# Shaping a minibinder against the toxin Doc

The target is Doc from Micrococcales, a protein of the Doc family of bacterial toxins. Its binding site combines a helical surface with neighbouring loops, and the binder is a 90-residue miniprotein.

Target sequence: MTFEHLSTSDLLFLFARVEGFRPLVRDLGALESAVERPKTTFGGHSLYPTLSLAAAALMEAINQNHPLVDGNKRLSWIGVAAMYALAGHRNPVVPSDDIVSLTLSVVQHELTLEEIAGELDRLLRKPDGNG

Starting binder: MSKLEKVLKELEEKYGEELGEVILIFRSKDEKLVKLFLDLIDNKGVKKSKRGFVFFETKDMDKVLKIEEELSKVDKNGKKYELLPVAVKK

The two are predicted to dock like this:
């Protein structure tokens, strides 16, 4: 299934709409770098060729780069959820505790990229036909 | 007081001396408004997504306020464009 990447503008606009307040950007270059990481190619091929890998790369990069003064965990989740929604996985029911747990594990470097991608699919990719 | 002026005041009150610059994220389906915005930023903006956003970064807060003022003269209700100011720390 195809998917779309998010831009810096997409993330900032979406954060403001979802959170109801505007973030303070700590380091715009760090934010732009995080946004570009899922698009990385090597030898002309995407390093993150699937939705789950690209979303995991985004989540990891945002939390590693710490681009906002506050709200980086929320920014990363908002971005990942938006990527999945754009790919057709809309209206997931994801328990808050699972979101927090995954995000903390990412921040604490407890998961490989592939493990993050697997968890994102488990939480956000809904099987067809379950409504 | 315009919506943007109020937002800039809120950003200054909340962040004070930490405020370095502002990003304006702009989008409109009205080509007249897009052309006006681009003229106001001297064509220095960069489109950052296929969703039509124009991204403009500046340290000049008077310019930010002027931009909003000029856009509101053309579209008083603000229904034909989206303009989001985002603060960047020093």
């Amino acid at each position: 299934m195809t998917f779309e990447h998010l831009s810096t503008s997409d993330l900032l606009f979406l954060f403001a709409r979802v959170e109801g307040f505007r973030p303070l950007v700590r380091d715009l270059g760090a934010l732009e770098s995080a946004v570009e990481r899922p698009k990385t190619t090597f030898g002309g091929h995407s390093l993150y060729p699937t939705l789950s890998l690209a979303a995991a790369a985004l989540m990891e990069a945002i939390n590693q780069n710490h681009p906002l003064v506050d709200g980086n965990k929320r920014l990363s989740w908002i971005g990942v959820a938006a990527m999945y929604a754009l790919a057709g996985h809309r209206n997931p029911v994801v328990p808050s505790d699972d979101i927090v747990s995954l995000t903390l594990s990412v921040v604490q470097h407890e998961l490989t990229l592939e493990e993050i991608a697997g968890e994102l699919d488990r939480l956000l990719r809904k099987p067809d036909g379950n409504g | 007081m315009s919506k943007l002026e109020k937002v800039l005041k809120e950003l200054e009150e909340k962040y004070g001396e930490e405020l370095g610059e502002v990003i304006l994220i702009f989008r409109s389906k009205d080509e007249k408004l897009v052309k006006l915005f681009l003229d106001l930023i001297d064509n220095k903006g960069v489109k950052k997504s296929k969703r039509g956003f124009v991204f403009f970064e500046t340290k000049d807060m008077d310019k930010v306020l002027k931009i909003e003022e000029e856009l509101s003269k053309v579209d008083k209700n603000g229904k034909k464009y989206e303009l989001l100011p985002v603060a960047v720390k020093k």

All structures and changes in binding described here come from computation, not measurement. Each round mutates the best design so far, called the reference, and is judged against it.

## The strand and loop at the edges of the site

Round 1 makes K89R in the binder's third strand. Lys89 lies against target Leu24 and forms a backbone hydrogen bond with target Val25. Adding K89R should make binding much weaker. The variant has no reliable docked position. Arginine keeps the charge and could make the same backbone bond, so the contacts do not explain the loss.

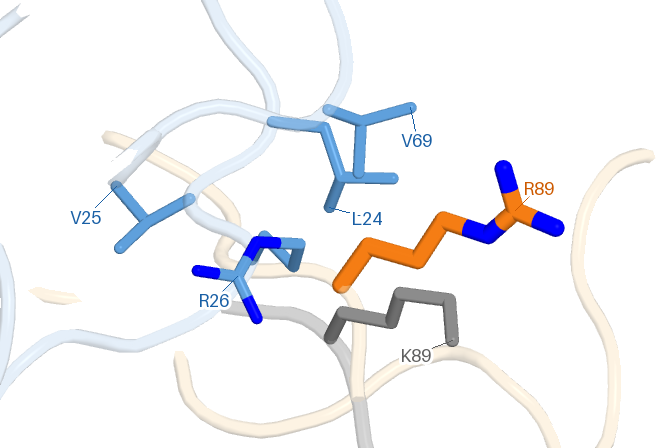
K89R overlaid on the earlier pose near target Leu24, Val25 and Arg26, with the old side chain gray, the new one orange and target residues blue. Dashes in these pictures mark polar contacts in a single prediction; the text goes by what most predictions agree on, which may be fewer bonds.

Round 2 tests R51H in a binder loop, where Arg51 forms salt bridges with target Glu4 and Asp10. The variant shows a predicted loss of affinity. His51 rests on target Leu86 and makes neither bridge, probably because histidine is shorter and mostly uncharged.

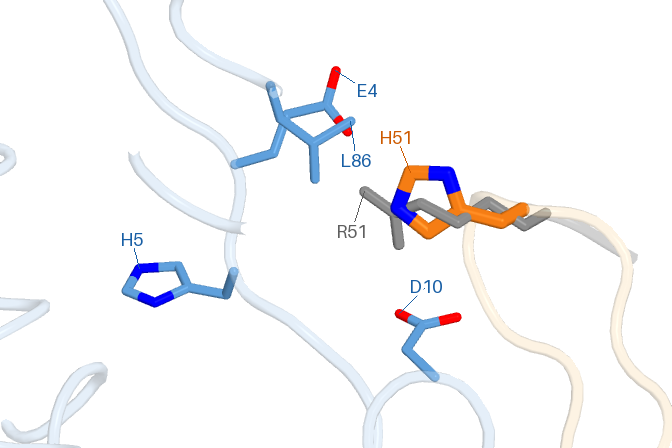
R51H with target Glu4, His5, Asp10 and Leu86.

Round 3 combines K48L + E57D. Lys48, in the loop, makes a backbone hydrogen bond to target Ser7 and a salt bridge with target Glu32, while Glu57, in the second strand, only grazes target Leu28. With this pair, predicted affinity falls sharply, and the model cannot place the binder with confidence. Leucine cannot form a salt bridge, but this round cannot assign the loss to either mutation.

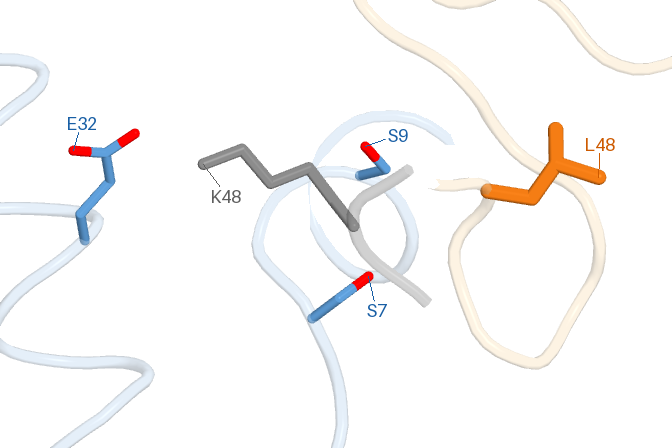
K48L overlaid on the earlier pose near target Ser7, Ser9 and Glu32.

## The face opposite target Phe13, Arg22 and Val25

Round 4 introduces P85V in the third strand, where Pro85 has only a faint contact with target Arg22. With P85V, the binder is predicted to rank far below the reference, and its placement becomes uncertain. So small a contact hardly accounts for this. Proline may instead matter by restricting the shape of the backbone.

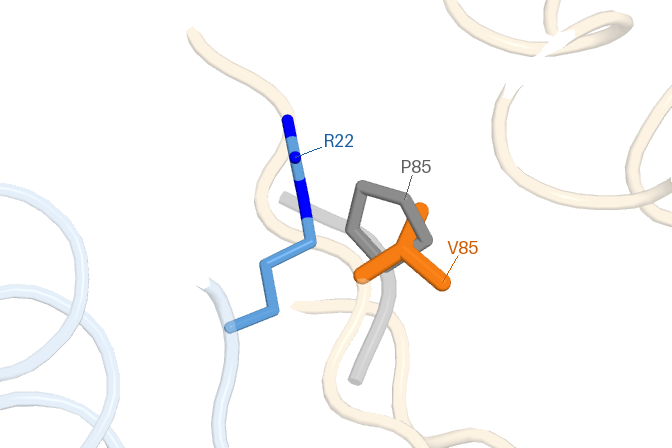
P85V overlaid on the earlier pose beside target Arg22.

Round 5 makes L84G next door. Leu84 sits against target Phe13, Ala16 and Arg22. For this variant, computed affinity drops far below that of the reference, and no dependable complex emerges. Glycine removes the hydrophobic side chain and loosens the strand, either of which could be costly.

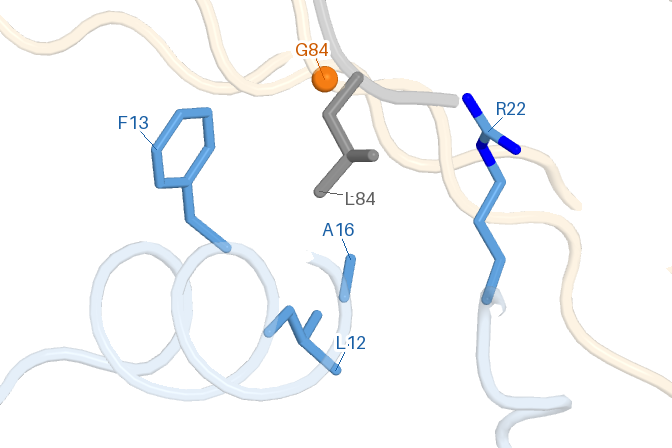
L84G overlaid on the earlier pose near target Leu12, Phe13, Ala16 and Arg22.

Round 6 tests F53Y, at a loop position where phenylalanine covers target Ser9 and Phe13. Adding F53Y should weaken binding. The binding arrangement is uncertain, so the reason is tentative: the added hydroxyl may lack room or a hydrogen-bonding partner.

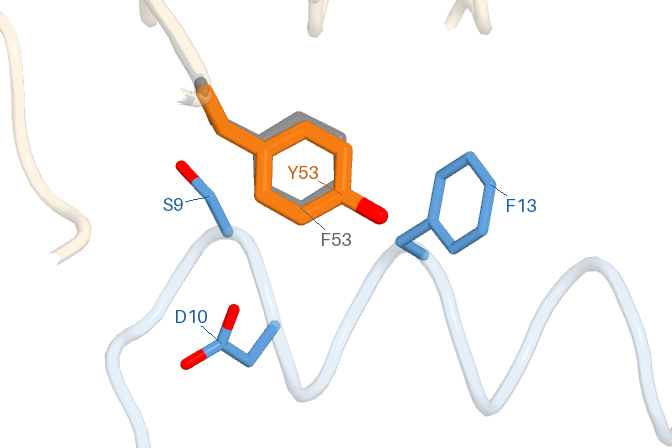
F53Y with target Ser9, Asp10 and Phe13.

Round 7 introduces E82P in the third strand, where Glu82 leans on target Phe13. The prediction is a large loss of affinity, without a trustworthy pose. Proline lacks a backbone NH and often distorts strands, so the damage may extend beyond that one contact.

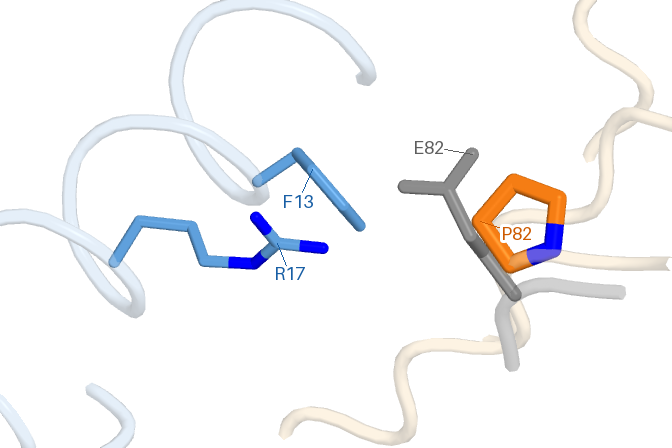
E82P overlaid on the earlier pose near target Phe13 and Arg17.

Round 8 makes V88D further along the strand, where Val88 touches target Val25. With V88D, modelled affinity falls steeply, and the binder finds no well-defined position. A carboxylate probably suits this nonpolar contact poorly, and aspartate also favors strands less than valine does.

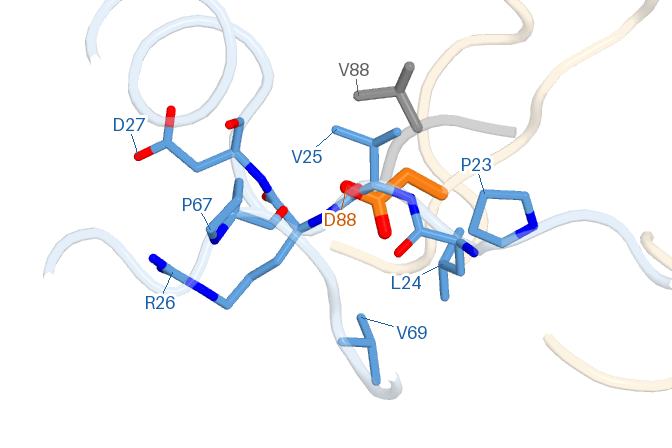
V88D overlaid on the earlier pose near target Leu24, Val25, Asp27 and Val69.

## The charged rim

Round 9 tests R51N, replacing the arginine that bridges target Glu4 and Asp10. With R51N, the binder likely ranks below the reference in predicted binding. Asn51 only brushes Asp10, although binder Tyr15 gains hydrogen bonds to the backbone of target Arg22 and Leu24. Histidine and asparagine both lose the salt bridges, suggesting that this acidic patch calls for a long, positive side chain.

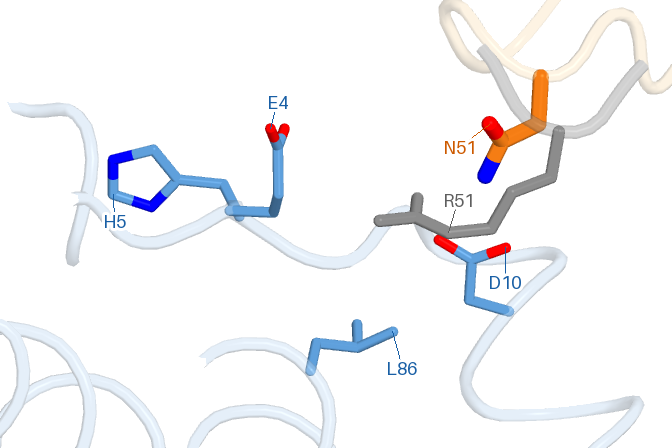
R51N with target Glu4, His5, Asp10 and Leu86.

Round 10 makes V7D in the binder's first helix, where Val7 rests against target Arg22. For this variant, predicted affinity rises, and it becomes the reference. Asp7 keeps the contact and adds a salt bridge to Arg22. That attraction appears to outweigh any repulsion from binder Lys3, which now lies close to the same arginine.

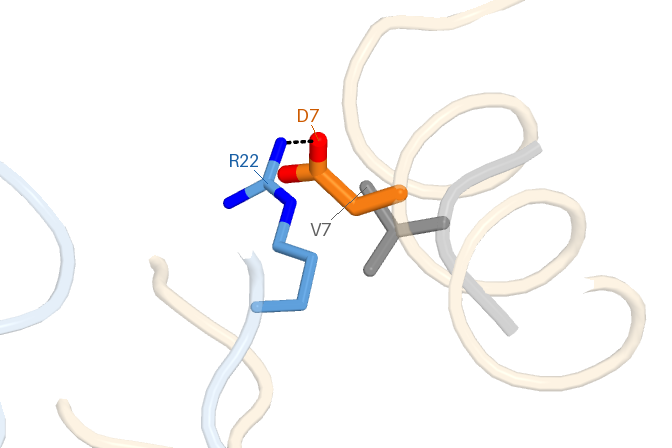
V7D beside target Arg22.

## The sheet and its neighbours

Round 11 combines L84I + V86Y in the third strand. In the reference, Leu84 contacts target Phe13 and Ala16, and Val86 contacts target Leu12. Adding the pair should make binding much tighter, so both mutations are carried forward with V7D.

Ile84 keeps the contact with Phe13. Tyr86 reaches across target Leu12, Ala16, Arg22 and Pro23 and hydrogen-bonds to the backbone of Leu12 and Phe13. Elsewhere, binder Lys3 no longer crowds target Arg22. Tyrosine plausibly fills space that valine leaves empty while anchoring its hydroxyl, but neither mutation is tested alone, so the credit belongs to the pair.

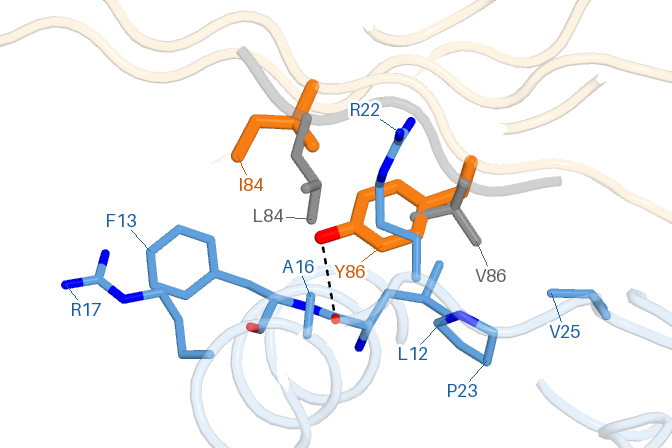
L84I + V86Y with target Leu12, Phe13, Ala16, Arg22 and Pro23.

Round 12 tests F53W + P85W. Phe53 covers target Ser9 and Phe13, and the backbone of Pro85 now hydrogen-bonds to target Arg22. The variant suffers a large predicted loss of affinity and cannot be docked reliably. Tryptophan could be too bulky at either site, and losing proline could alter the strand, but these effects cannot be separated.

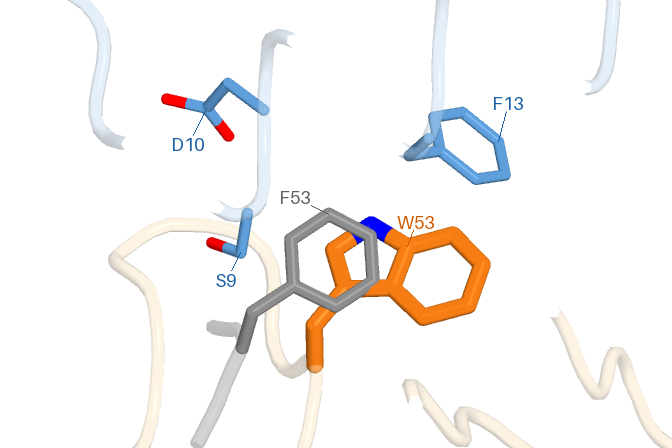
F53W with target Ser9, Asp10 and Phe13.

Round 13 pairs L11K + F53M. Leu11, in the first helix, lies against target Arg22, and Phe53 against target Ser9 and Phe13. With these mutations, computed affinity falls greatly, leaving the pose unresolved. Lysine would bring positive charge toward an arginine, and methionine would remove a flat aromatic surface. Either or both may be responsible.

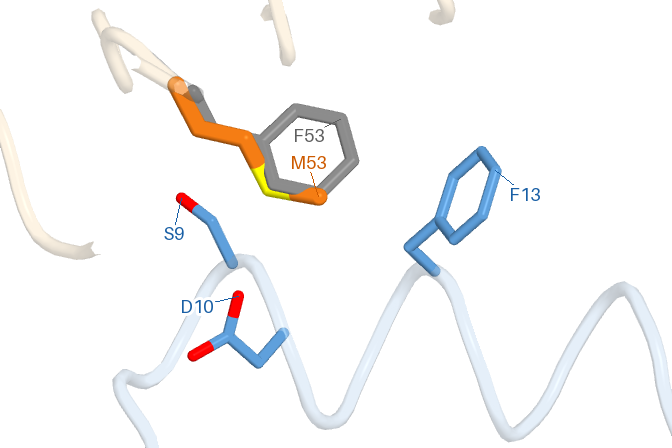
F53M overlaid on the earlier pose near target Ser9, Asp10 and Phe13.

Round 14 makes F55M in the second strand, where Phe55 touches target Thr8 and Leu28. With F55M, the binder is predicted to rank above the reference, and the mutation is kept. Met55 contacts target Thr8 and Ser9. Binder Ile25 regains contact with target Leu12, and Ile84 picks up target Ala16, although Asp7 and Tyr15 each lose a hydrogen bond to target Arg22. A slimmer, flexible side chain may let the sheet settle better against the target helix.

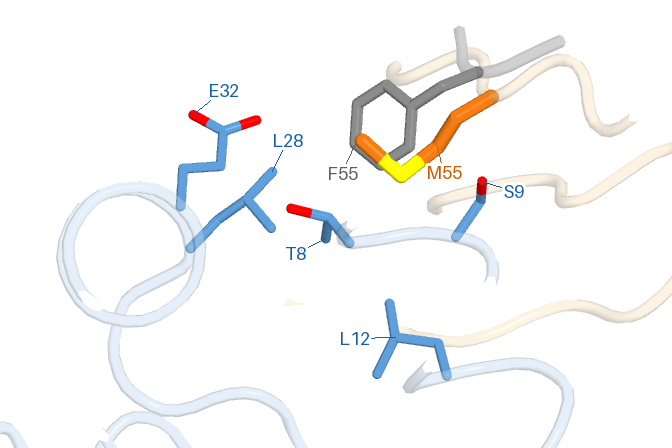
F55M with target Thr8, Ser9, Leu12 and Leu28.

Round 15 tests E57D by itself. Glu57 makes only marginal contact with target Leu28. For this variant, predicted affinity falls far below the reference, with no credible pose. The contacts offer little explanation, though aspartate's weaker preference for strands may contribute. Since E57D is damaging alone here, round 3 cannot be read as proof that binder Lys48 is essential.

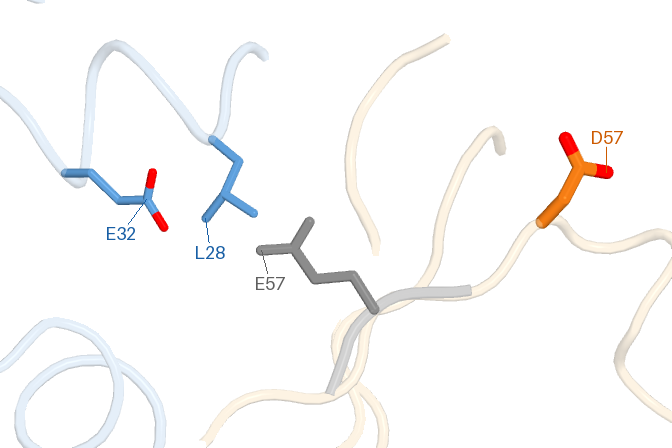
E57D overlaid on the earlier pose near target Leu28 and Glu32.

## Contacts with the target's arginines

Round 16 makes L11A, shortening the helix residue that lies against target Arg22. Adding L11A should make binding much weaker. The binder shifts, leaving Ala11 just within reach of target Val93. Binder Asp7 loses its packing against Arg22, Glu10 loses its salt bridge to that arginine, and Tyr15 comes away from target Pro23. Leucine probably helps seat the helix by covering the arginine's hydrocarbon stem, a role that also fits the result with lysine in round 13.

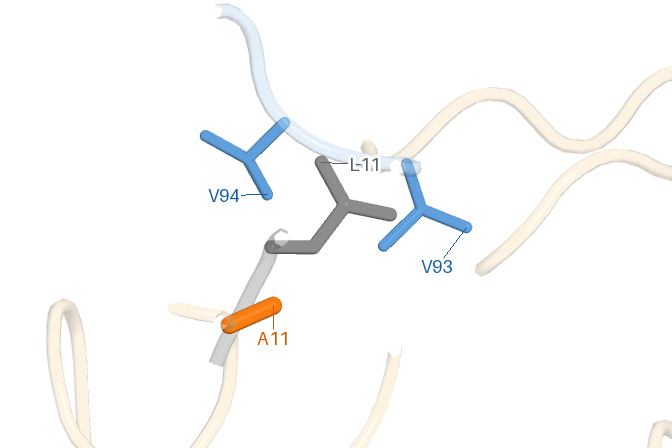
L11A near target Val93 and Val94, with the old binder overlaid on the new pose.

Round 17 tests E82D. In the reference, Glu82 touches target Phe13 and forms a salt bridge with target Arg17. The variant is predicted to have about the same affinity, and the reference is retained. Asp82 preserves both interactions, which suggests that, unlike proline, either acid serves here.

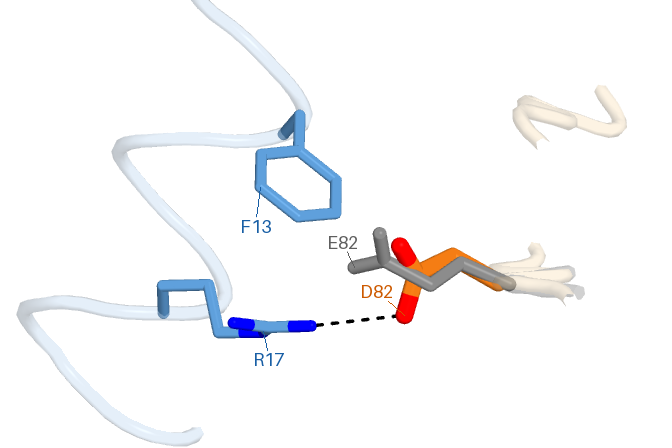
E82D with target Phe13 and Arg17.

## What the target wants from a binder

The best design is the one from round 14, carrying V7D + F55M + L84I + V86Y. It is predicted to bind far better than the starting binder, and its modelled interface is a confident one.

Final binder: MSKLEKDLKELEEKYGEELGEVILIFRSKDEKLVKLFLDLIDNKGVKKSKRGFVMFETKDMDKVLKIEEELSKVDKNGKKYELIPYAVKK

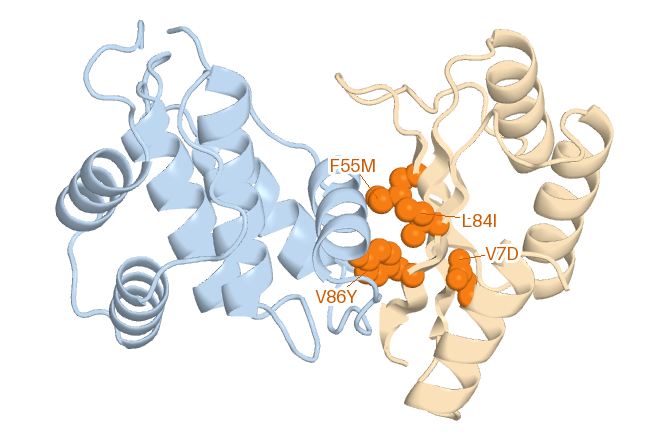
The final complex, with the target pale blue, the binder pale orange and side chains that differ from the start as orange spheres.

The predictions favor a largely nonpolar centre over target Leu12, Phe13 and Ala16. The binder supplies Phe53, a branched hydrophobic residue at 84 and a tyrosine at 86 that both packs and bonds to the target backbone, with Ile84 and Tyr86 supported as a pair. Beside target Thr8 and Ser9, methionine is preferred to phenylalanine at binder position 55.

Around this centre, the predictions favor complementary charges. Binder Arg51 meets target Glu4 and Asp10, and either acid at binder position 82 meets target Arg17. Target Arg22 is best served by binder Asp7 and Glu10 for its charge and Leu11 for its stem. At the edge, binder Ala87 and Lys89 form backbone hydrogen bonds with target Val25, while binder Tyr15 lies over target Pro23 and Leu24.

The binder changes to avoid, on these predictions, are trimming Leu11 to alanine or position 84 to glycine, neutralizing Arg51, adding a hydroxyl to Phe53, and placing proline at 82 or aspartate at 88. Pro85, Glu57 and Lys89 are also best left alone, since even modest substitutions there bring large predicted losses that their contacts do not explain.